The target is a NIPSNAP domain-containing protein from Pseudomonadota, or possibly one domain of it. Its site combines a largely nonpolar helix face with neighbouring loops and polar strands. The binder is an antibody Fv.

Target: MIVEMRTYSLTPGSVSKWLRLYEEKGFPVHKEILGNLIGYFHTEIGDVNEVIHMWGYESFEDRQQRRAQLAKHADWQAFLADALPILQTQQIKILSCATFSPIR

Starting design: VH: EVKLQQSGAELVKPGASVKLSCTASGFTITYFFIHWVKQRPGQGLEWIGRILPSRGNLKYDPKFQGKATITVDMYSNIAYLRLTSLTSEDTAVYYCGRFGRGVKKSLWGAGTTVTVSS VL: DIELTQSPSSVPVTLGESVSISCRSSTSLVEYFGIAEIYWFLQRPGQSPQLLIYYTLYRASGVSDRFSGSGSGTDFTLRISRVEAGDFGVYYCLQGSESPYTFGSGTKLEIK

Predicted starting complex, target first:
């Protein structure tokens, strides 16, 4: 399994708005298509205008296929119309699991 | 009311430097991307660079490296564009703008005209 | 650097007509969330630019539904239906997918 970690910085004061919008419009289609949510977090102390989320995939090809399917989905596009104005930066890391990790 | 107020017109000699200001009202400049854009007389728009002050995210078009310097005074809520070694090629209107990521609407200053003449 | 070429460079239009403006990228733009970061601006005579469309597809806050954007890869389009007097000026596309950001060459919309 490979893990994708995505870190978004948001317009200040927008974390609650992002989470409500995502739960209502984004999460159902996002989970349906990607399938393996590891966790979805927001920063409590530190850079408080951030969300961090992680998804597991079988392979790089599996990730490519699932994300391509997501990108063309009408419900995802509708979510992006409301979400993109709140998003300032994104950082993406693709991770390999350590042998001792409980997630592998 | 949210607003970007730019400094007044500049008439300068070749070889000089100038520092243009862009004062934000109704929002805190620290937390938004601020862009600088050049427009020569009768010509199109040209992107100079941008800054997100809260994260130190500063980018320039390579064509303006060494020519332009973007800074922000977060205390006074002012963005600056410094232009050095001025030539006739620098004669233009210079806009500051809040647009792109993190906003649903653009906000622009009225522009500052810089005229470089001997 | 990514070059954006707009066509036509100028188009005369009668009030109430519809018009399409093209923005072509020198290379296929990097996509984020499956969408290229293309913006469309209108600059009216003697005024600062105004954002119309962001991320290729979405209207900016307060922009009339007469404006719509489309495209992918290298080809992007702004469509203006039922042109009004306030629509005349110069239209610019801007790509933010790769640094440095680059503006298109401009398309002047003028009264016929």
């Amino acid at each position: 399994m490979i893990v994708e970690m995505r870190t978004y910085s948001l317009t200040p004061g927008s974390v609650s708005k992002w989470l409500r919008l995502y739960e209502e419009k984004g999460f159902p289609v996002h989970k349906e298509i990607l399938g393996n949510l590891i966790g979805y977090f927001h920063t409590e102390i530190g850079d408080v205008n951030e969300v961090i989320h992680m998804w597991g995939y079988e392979s790089f090809e599996d990730r490519q296929q699932r994300r391509a399917q997501l990108a063309k989905h009408a419900d995802w596009q509708a979510f992006l119309a409301d979400a993109l104005p709140i998003l300032q930066t994104q950082q993406i890391k693709i991770l390999s699991c350590a042998t001792f990790s409980p997630i592998r | 009311e949210v607003k970007l107020q730019q400094s007044g017109a500049e008439l300068v000699k070749p070889g000089a430097s100038v520092k243009l200001s862009c004062t934000a009202s109704g929002f805190t400049i620290t937390y938004f991307f601020i862009h600088w854009v050049k427009q020569r007389p009768g010509q199109g728009l040209e992107w100079i660079g941008r800054i997100l002050p809260s994260r130190g995210n500063l980018k320039y078009d390579p064509k303006f490296q060494g020519k332009a310097t973007i800074t922000v005074d977060m205390y006074s809520n002012i963005a600056y564009l410094r232009l050095t070694s001025l030539t006739s090629e620098d004669t233009a209107v210079y806009y500051c703008g809040r647009f792109g990521r993190g906003v649903k609407k653009s906000l622009w200053g009225a522009g500052t005209t810089v005229t470089v003449s001997s | 650097d990514i070059e954006l070429t707009q066509s036509p460079s100028s188009v005369p239009v009668t009030l109430g007509e519809s018009v399409s403006i093209s923005c072509r990228s020198s290379t296929s733009l990097v996509e984020y969330f499956g969408i290229a970061e293309i913006y469309w601006f209108l600059q009216r005579p003697g005024q600062s630019p105004q954002l119309l469309i962001y991320y290729t597809l979405y209207r900016a806050s307060g922009v009339s539904d007469r404006f719509s954007g489309s495209g992918s890869g290298t080809d992007f389009t702004l469509r203006i239906s039922r042109v009004e007097a306030g629509d005349f000026g110069v239209y610019y596309c801007l790509q933010g997918s790769e640094s440095p950001y680059t503006f298109g060459s401009g398309t002047k919309l003028e009264i016929k």

Every structure and every effect on binding described here is computed, not measured. Numbering runs sequentially along each chain rather than following an antibody scheme.

At the start, light-chain F33 lies among the target's Y8, L80, L84, L87 and Q90, while light-chain Y54, Y55 and Y58 cover its A81, L84 and P85. The heavy-chain CDR-H3 hydrogen-bonds to target backbone at P85 and L87, and heavy-chain R55 forms salt bridges with the target's D47 and E50.

## Design 1: three loops

Heavy-chain V103I with light-chain Y32G+Y58F makes the modelled interaction stronger. Heavy-chain I103 keeps the backbone hydrogen bond to the target's P85, and heavy-chain R55 gains a bond to its S9. Light-chain G32 replaces a tyrosine that grazed the target's Q90 and bonds through its backbone to R6. Light-chain F58, lacking the hydroxyl, extends its contact from the target's A81 and L84 to Q77 and L80. The credit cannot be divided, and all three mutations enter the working design.

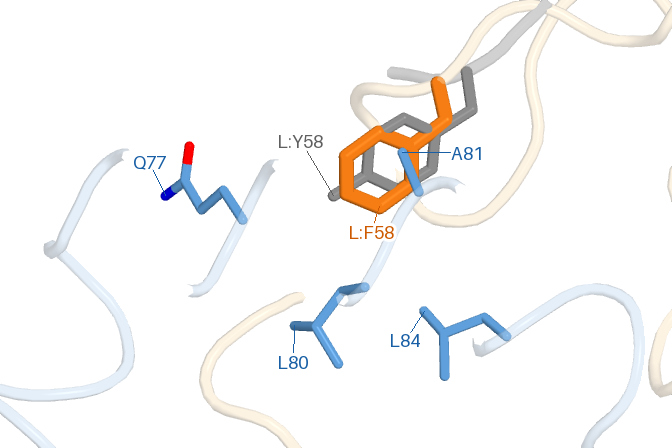
Light-chain Y58F beside target Q77, L80, A81 and L84, with the old side chain gray, the new one orange and the target's residues blue. Only one of the repeated predictions is pictured each time, with dashes for its possible hydrogen bonds; the text counts only contacts that most of the models share.

## Design 2: leucine and proline

With light-chain G34L+F58P, the modelled interaction becomes much weaker. G34 only brushed the target's A71, whereas leucine meets R67, L70 and A71. Proline, however, retains only A81 of the helix face that F58 covered. Lost aromatic coverage is a plausible cost, though the leucine may contribute. Neither mutation is kept.

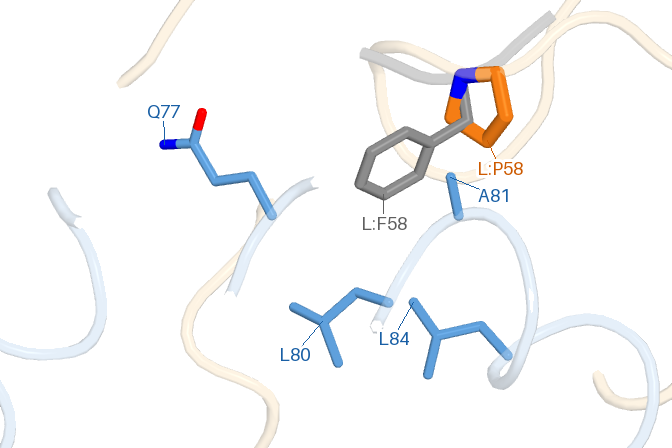
Light-chain F58P with target Q77, L80, A81 and L84.

## Design 3: position 32 in each chain

Combining heavy-chain F32N with light-chain G32E weakens the modelled interaction. The asparagine fails to maintain the phenylalanine's contact with the target's T11. The glutamate hydrogen-bonds to the target's Q90, but the glycine's backbone bond to R6 goes, as does the bond from heavy-chain I103 to P85. The new polar contact apparently cannot cover these losses.

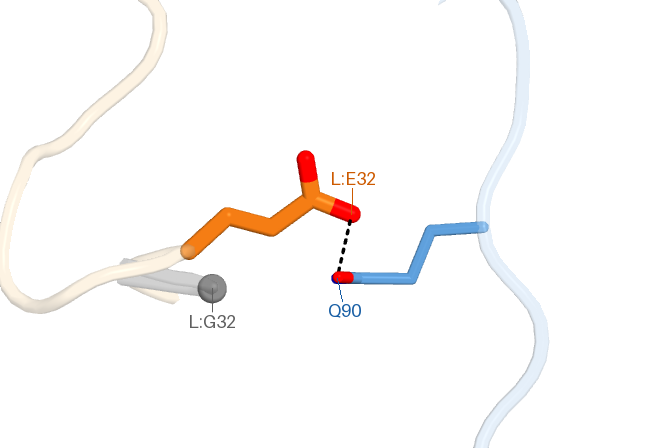
Light-chain G32E with target Q90.

## Design 4: two light-chain rings

Light-chain Y54F+F58S leaves the modelled interaction far weaker. In the working design, the framework residue Y54 rests against the target's P85 and hydrogen-bonds to the backbone of A81. Phenylalanine lacks the hydroxyl for that bond, and serine is too small to replace F58 along the helix. The model cannot place this binder reliably, so these explanations are chemical inference.

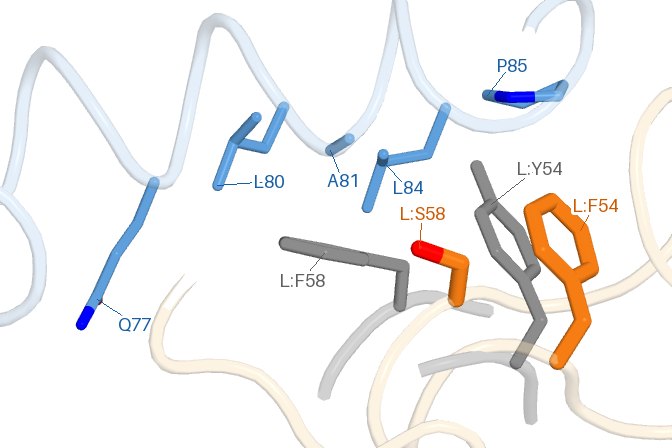
Light-chain F58S and Y54F with target Q77, L80, A81, L84 and P85.

## Design 5: aspartate in CDR-H1

On its own, heavy-chain Y31D strengthens the modelled interaction. Aspartate preserves both the contact with the target's P12 and the backbone hydrogen bond to Q88, so the ring appears dispensable. Heavy-chain L52 now reaches the target's Q88, while light-chain F58 slips off its L84. These shifts do not clearly explain the gain. The working design takes up D31.

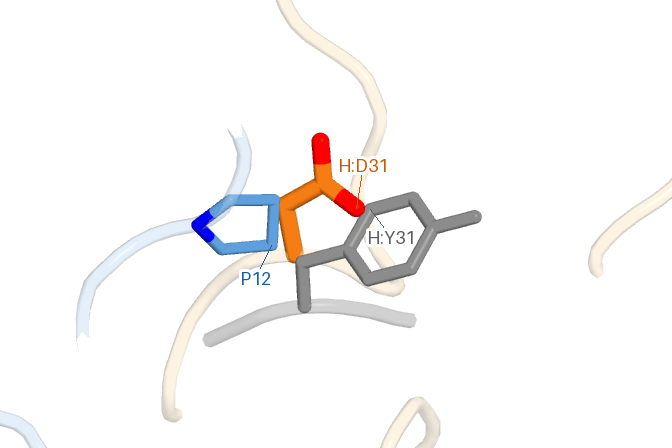
Heavy-chain Y31D with target P12.

## Design 6: threonine, leucine and glutamate

Heavy-chain R55T+I103L with light-chain F58E sharply weakens the modelled interaction, and no dependable pose emerges. Threonine has neither the reach nor the charge with which heavy-chain R55 engaged the target's S9 and E50. Glutamate brings charge to a mostly nonpolar helix face. Either could be costly, and the effect of leucine at heavy-chain 103, which bonded through its backbone, cannot be separated.

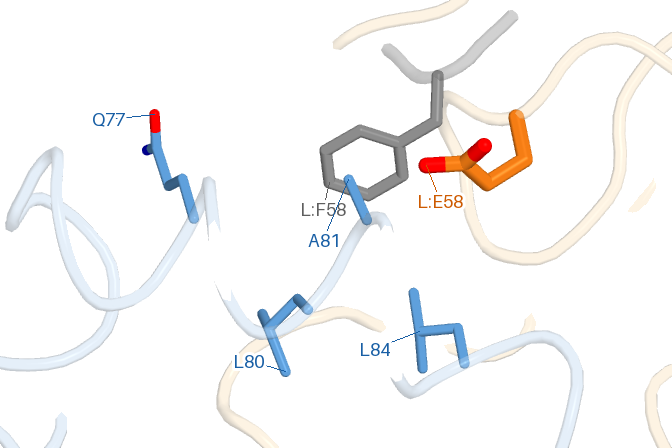
Light-chain F58E with target Q77, L80, A81 and L84.

## Design 7: CDR-H3 and CDR-L1

The modelled interaction is much weaker after heavy-chain G102P and light-chain F33L. The leucine keeps the phenylalanine's partners and adds a backbone bond to the target's W76. The proline touches the target's T11, I86 and Q88, but the glycine's hydrogen bonds to T11 and L87 disappear. Proline has no amide hydrogen and restricts the backbone, which may disturb the loop's fit. Heavy-chain R55 also finds new hydrogen bonds but loses its salt bridge to the target's E50.

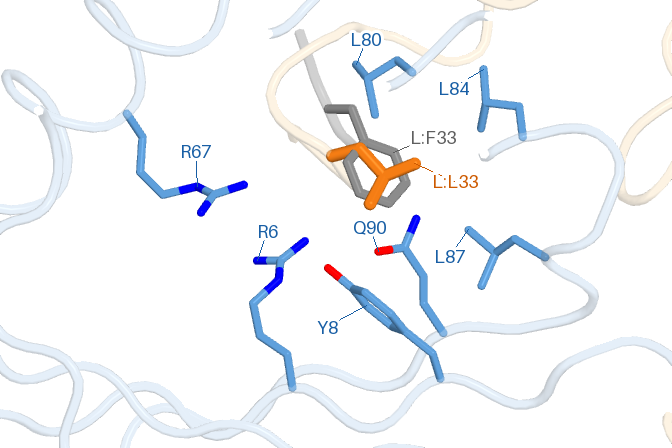
Light-chain F33L with target R6, Y8, R67, L80, L84, L87 and Q90.

## Design 8: three tryptophans

Heavy-chain D31W+G102W with light-chain F33W produces a far weaker modelled interaction and no trustworthy placement. Heavy-chain G102 had lain close against the target's backbone, and light-chain F33 was already surrounded, so crowding is plausible at both. Heavy-chain 31, beside the target's P12, has accommodated a ring before, but tryptophan there is not tested alone.

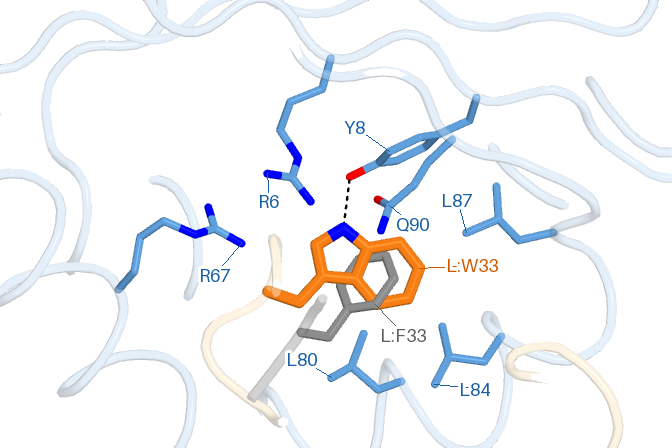
Light-chain F33W with target R6, Y8, R67, L80, L84, L87 and Q90.

## Design 9: isoleucine and aspartate

Pairing heavy-chain L52I with light-chain G34D greatly weakens the modelled interaction. The aspartate forms a salt bridge with the target's R67, but the isoleucine gives up Q88 and only skims T89. Heavy-chain F32 and G102 lose the target's T11, and heavy-chain R55 loses its bridge to E50. The new ion pair seems to come at the expense of the heavy chain's fit.

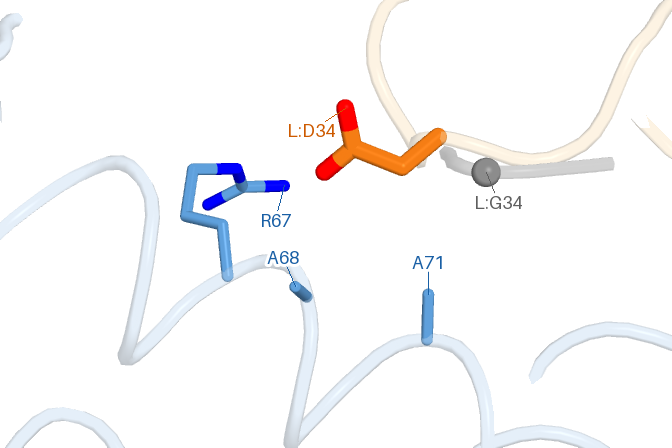
Light-chain G34D with target R67, A68 and A71.

## Design 10: histidine, alanine and phenylalanine

Heavy-chain R55H with light-chain I35A+Y55F makes the modelled interaction much weaker, leaving the pose uncertain. Histidine is shorter than arginine and mostly neutral, so it is an unlikely replacement in the salt bridge to the target's E50. The light-chain mutations trim I35, which grazed the target's L80, and remove the hydroxyl from Y55, which lay against L84. Their share is unknown.

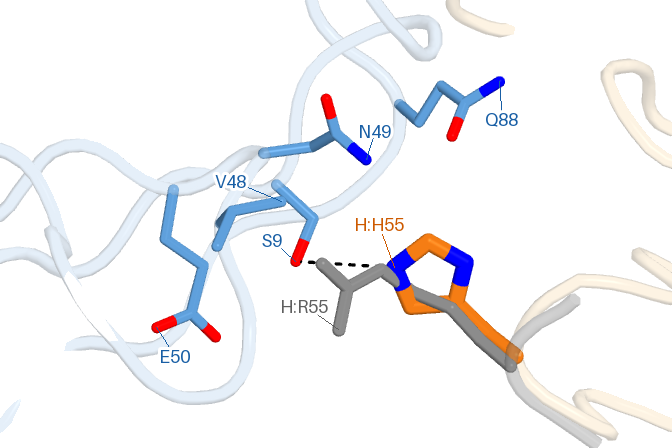
Heavy-chain R55H with target S9, V48, N49, E50 and Q88.

## Design 11: arginine and valine

A large drop in the strength of the modelled interaction follows light-chain Y54R+F58V. Arginine still meets the target's P85 but loses the hydrogen bond to A81. Valine holds A81 without reaching Q77 or L80, suggesting that nonpolar character is not enough without the ring's breadth. Heavy-chain R55 also loses its bond to the target's S9, and heavy-chain K104 its salt bridge to D82.

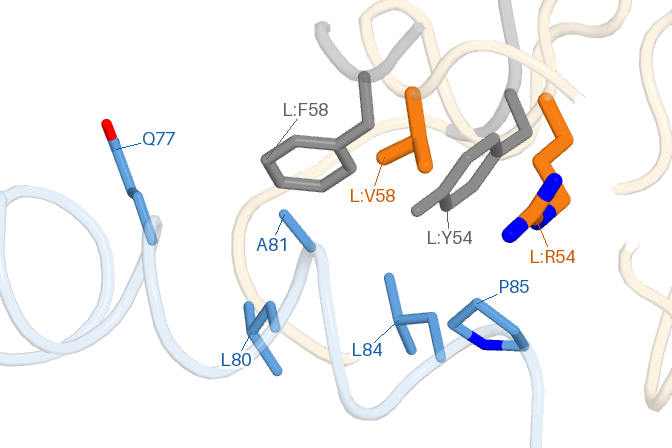
Light-chain F58V and Y54R with target Q77, L80, A81, L84 and P85.

## Design 12: beside the helix face

Light-chain I35V+Y55E gives a weaker modelled interaction. The faint contact at position 35 moves from the target's L80 to L84. Glutamate still touches L84, but a carboxylate is probably a poorer neighbour for leucine than a tyrosine ring. Heavy-chain R55 meanwhile trades its hydrogen bond to the target's S9 for one to the backbone of N49.

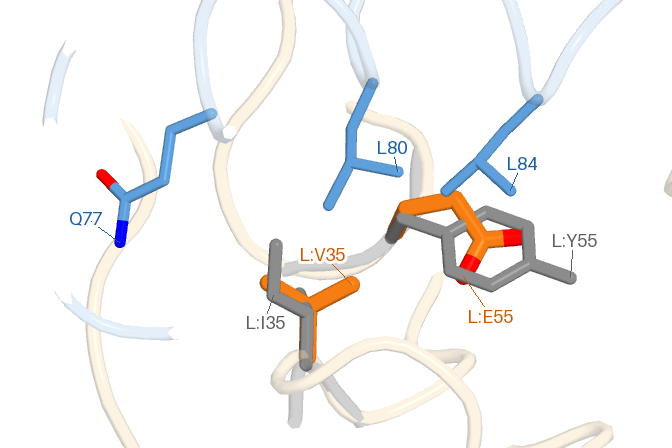
Light-chain Y55E and I35V with target Q77, L80 and L84.

## Design 13: moving a lysine

Under heavy-chain F32K+K104L and light-chain I35V, the modelled interaction weakens. Heavy-chain K32 scarcely reaches the target's T11, against which the ring had rested. Heavy-chain L104 keeps the target's P85 but cannot pair with D82, and light-chain V35 remains marginal. Heavy-chain R55 also loses its bridge to the target's E50, so reduced charge pairing may be part of the cost.

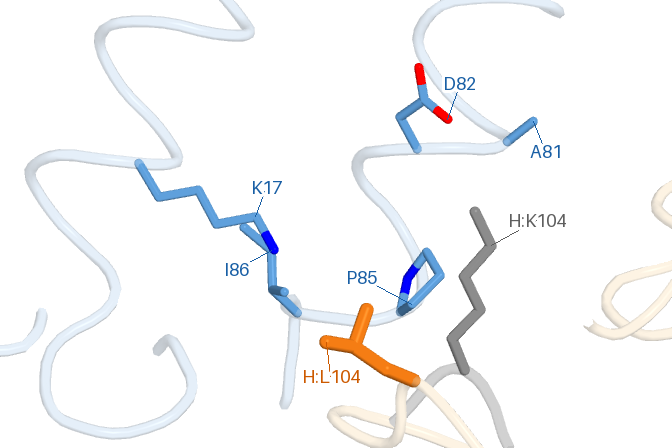
Heavy-chain K104L with target K17, A81, D82, P85 and I86.

## Design 14: tyrosine, valine and proline

Heavy-chain R55Y+I103V with light-chain Y55P weakens the modelled interaction greatly, and the binder has no reliable position. Tyrosine cannot supply a positive partner for the target's E50, while proline removes a ring from its L84 and may distort CDR-L2. Valine is a less likely cause, since it made the backbone bond to the target's P85 in the starting design.

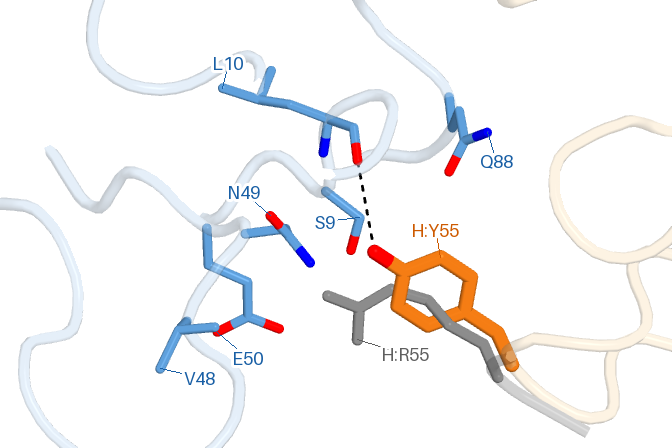
Heavy-chain R55Y with target S9, L10, V48, N49, E50 and Q88.

## Design 15: tryptophan and valine

For light-chain G34W+Y54V, the modelled interaction is far weaker, with no credible pose. Tryptophan puts the largest side chain where glycine just reached the target's A71, and valine cannot reproduce the tyrosine's hydrogen bond to A81. An altered CDR-L1 and the missing bond are both possible causes.

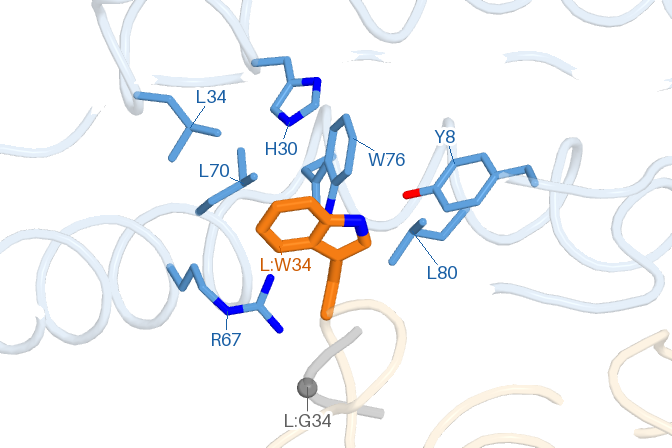
Light-chain G34W with target Y8, H30, L34, R67, L70, W76 and L80.

## Design 16: conserving charge

Heavy-chain R101K with light-chain E31D yields a stronger modelled interaction. Lysine meets the target's Q88 as arginine did, and aspartate lightly touches Q90 where glutamate had no lasting contact. Light-chain F58 regains the target's L84, although heavy-chain G102 loses its bond to T11. These small shifts do not establish a cause. Both mutations join the working design.

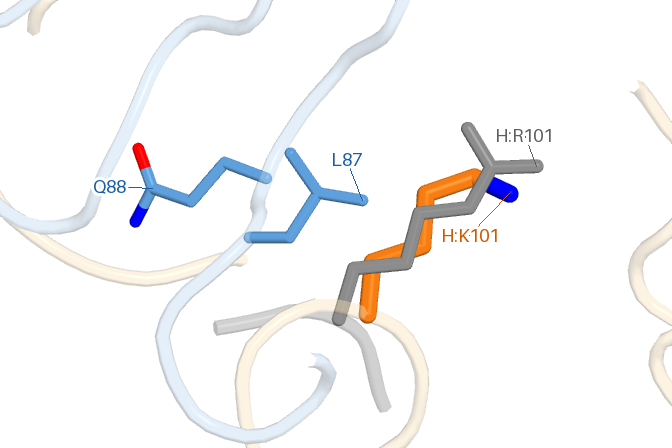
Heavy-chain R101K with target L87 and Q88.

## Design 17: valine in CDR-L1

Light-chain G34V alone makes the modelled interaction weaker. Yet valine lies against the target's R67 and A71, light-chain G32 gains a backbone bond to R67, and light-chain F33 reaches W76. Contacts therefore do not explain the loss. Leucine, aspartate and tryptophan here also accompanied weaker predictions, so the loop may need glycine's conformational freedom. G34 stays.

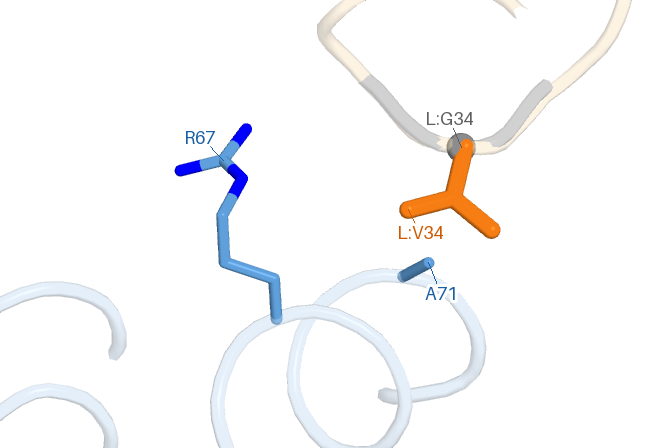
Light-chain G34V with target R67 and A71.

## What the predictions favor

Design 16 is the best overall, carrying heavy-chain Y31D+R101K+V103I and light-chain E31D+Y32G+Y58F. Its modelled interaction is far stronger than the starting design's, and its interface is predicted with confidence.

Final design: VH: EVKLQQSGAELVKPGASVKLSCTASGFTITDFFIHWVKQRPGQGLEWIGRILPSRGNLKYDPKFQGKATITVDMYSNIAYLRLTSLTSEDTAVYYCGRFGKGIKKSLWGAGTTVTVSS VL: DIELTQSPSSVPVTLGESVSISCRSSTSLVDGFGIAEIYWFLQRPGQSPQLLIYYTLFRASGVSDRFSGSGSGTDFTLRISRVEAGDFGVYYCLQGSESPYTFGSGTKLEIK

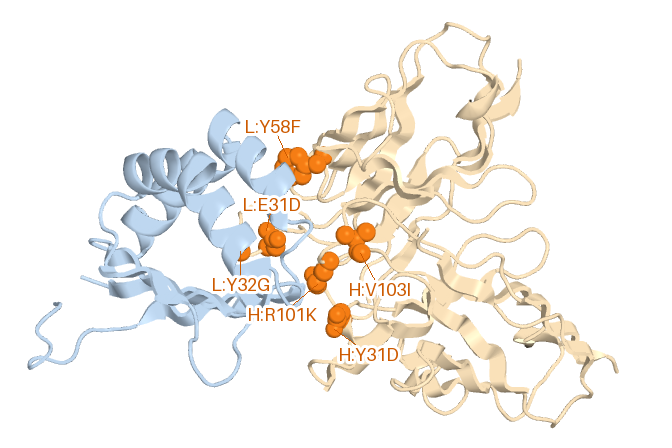
The whole final complex, with the target pale blue, the binder pale orange and side chains that differ from the start as orange spheres.

The predictions favor aromatic coverage of the target's nonpolar surface: light-chain F33 among Y8, L80, L84 and L87, light-chain Y55 against L84, and light-chain F58 along Q77 to L84. Light-chain Y54 adds a hydroxyl suited to the target's A81 backbone. In CDR-L1, glycine is favored at 32, which bonds to the target's R6, and at 34.

On the heavy-chain side, they favor G102 and I103 pairing with target backbone at L87 and P85, a ring at 32 against the target's T11, and a long, positive R55 for its E50. Heavy-chain D31, L52 and K101 gather around the target's Q88, with K104 beside its P85.

Most of these preferences rest on combined mutations, and only heavy-chain Y31D and light-chain G34V are isolated. Within that limit, the predictions advise against small or charged replacements for the rings on the helix face, removing heavy-chain R55, and adding side chains at the interface glycines, even when doing so creates new contacts.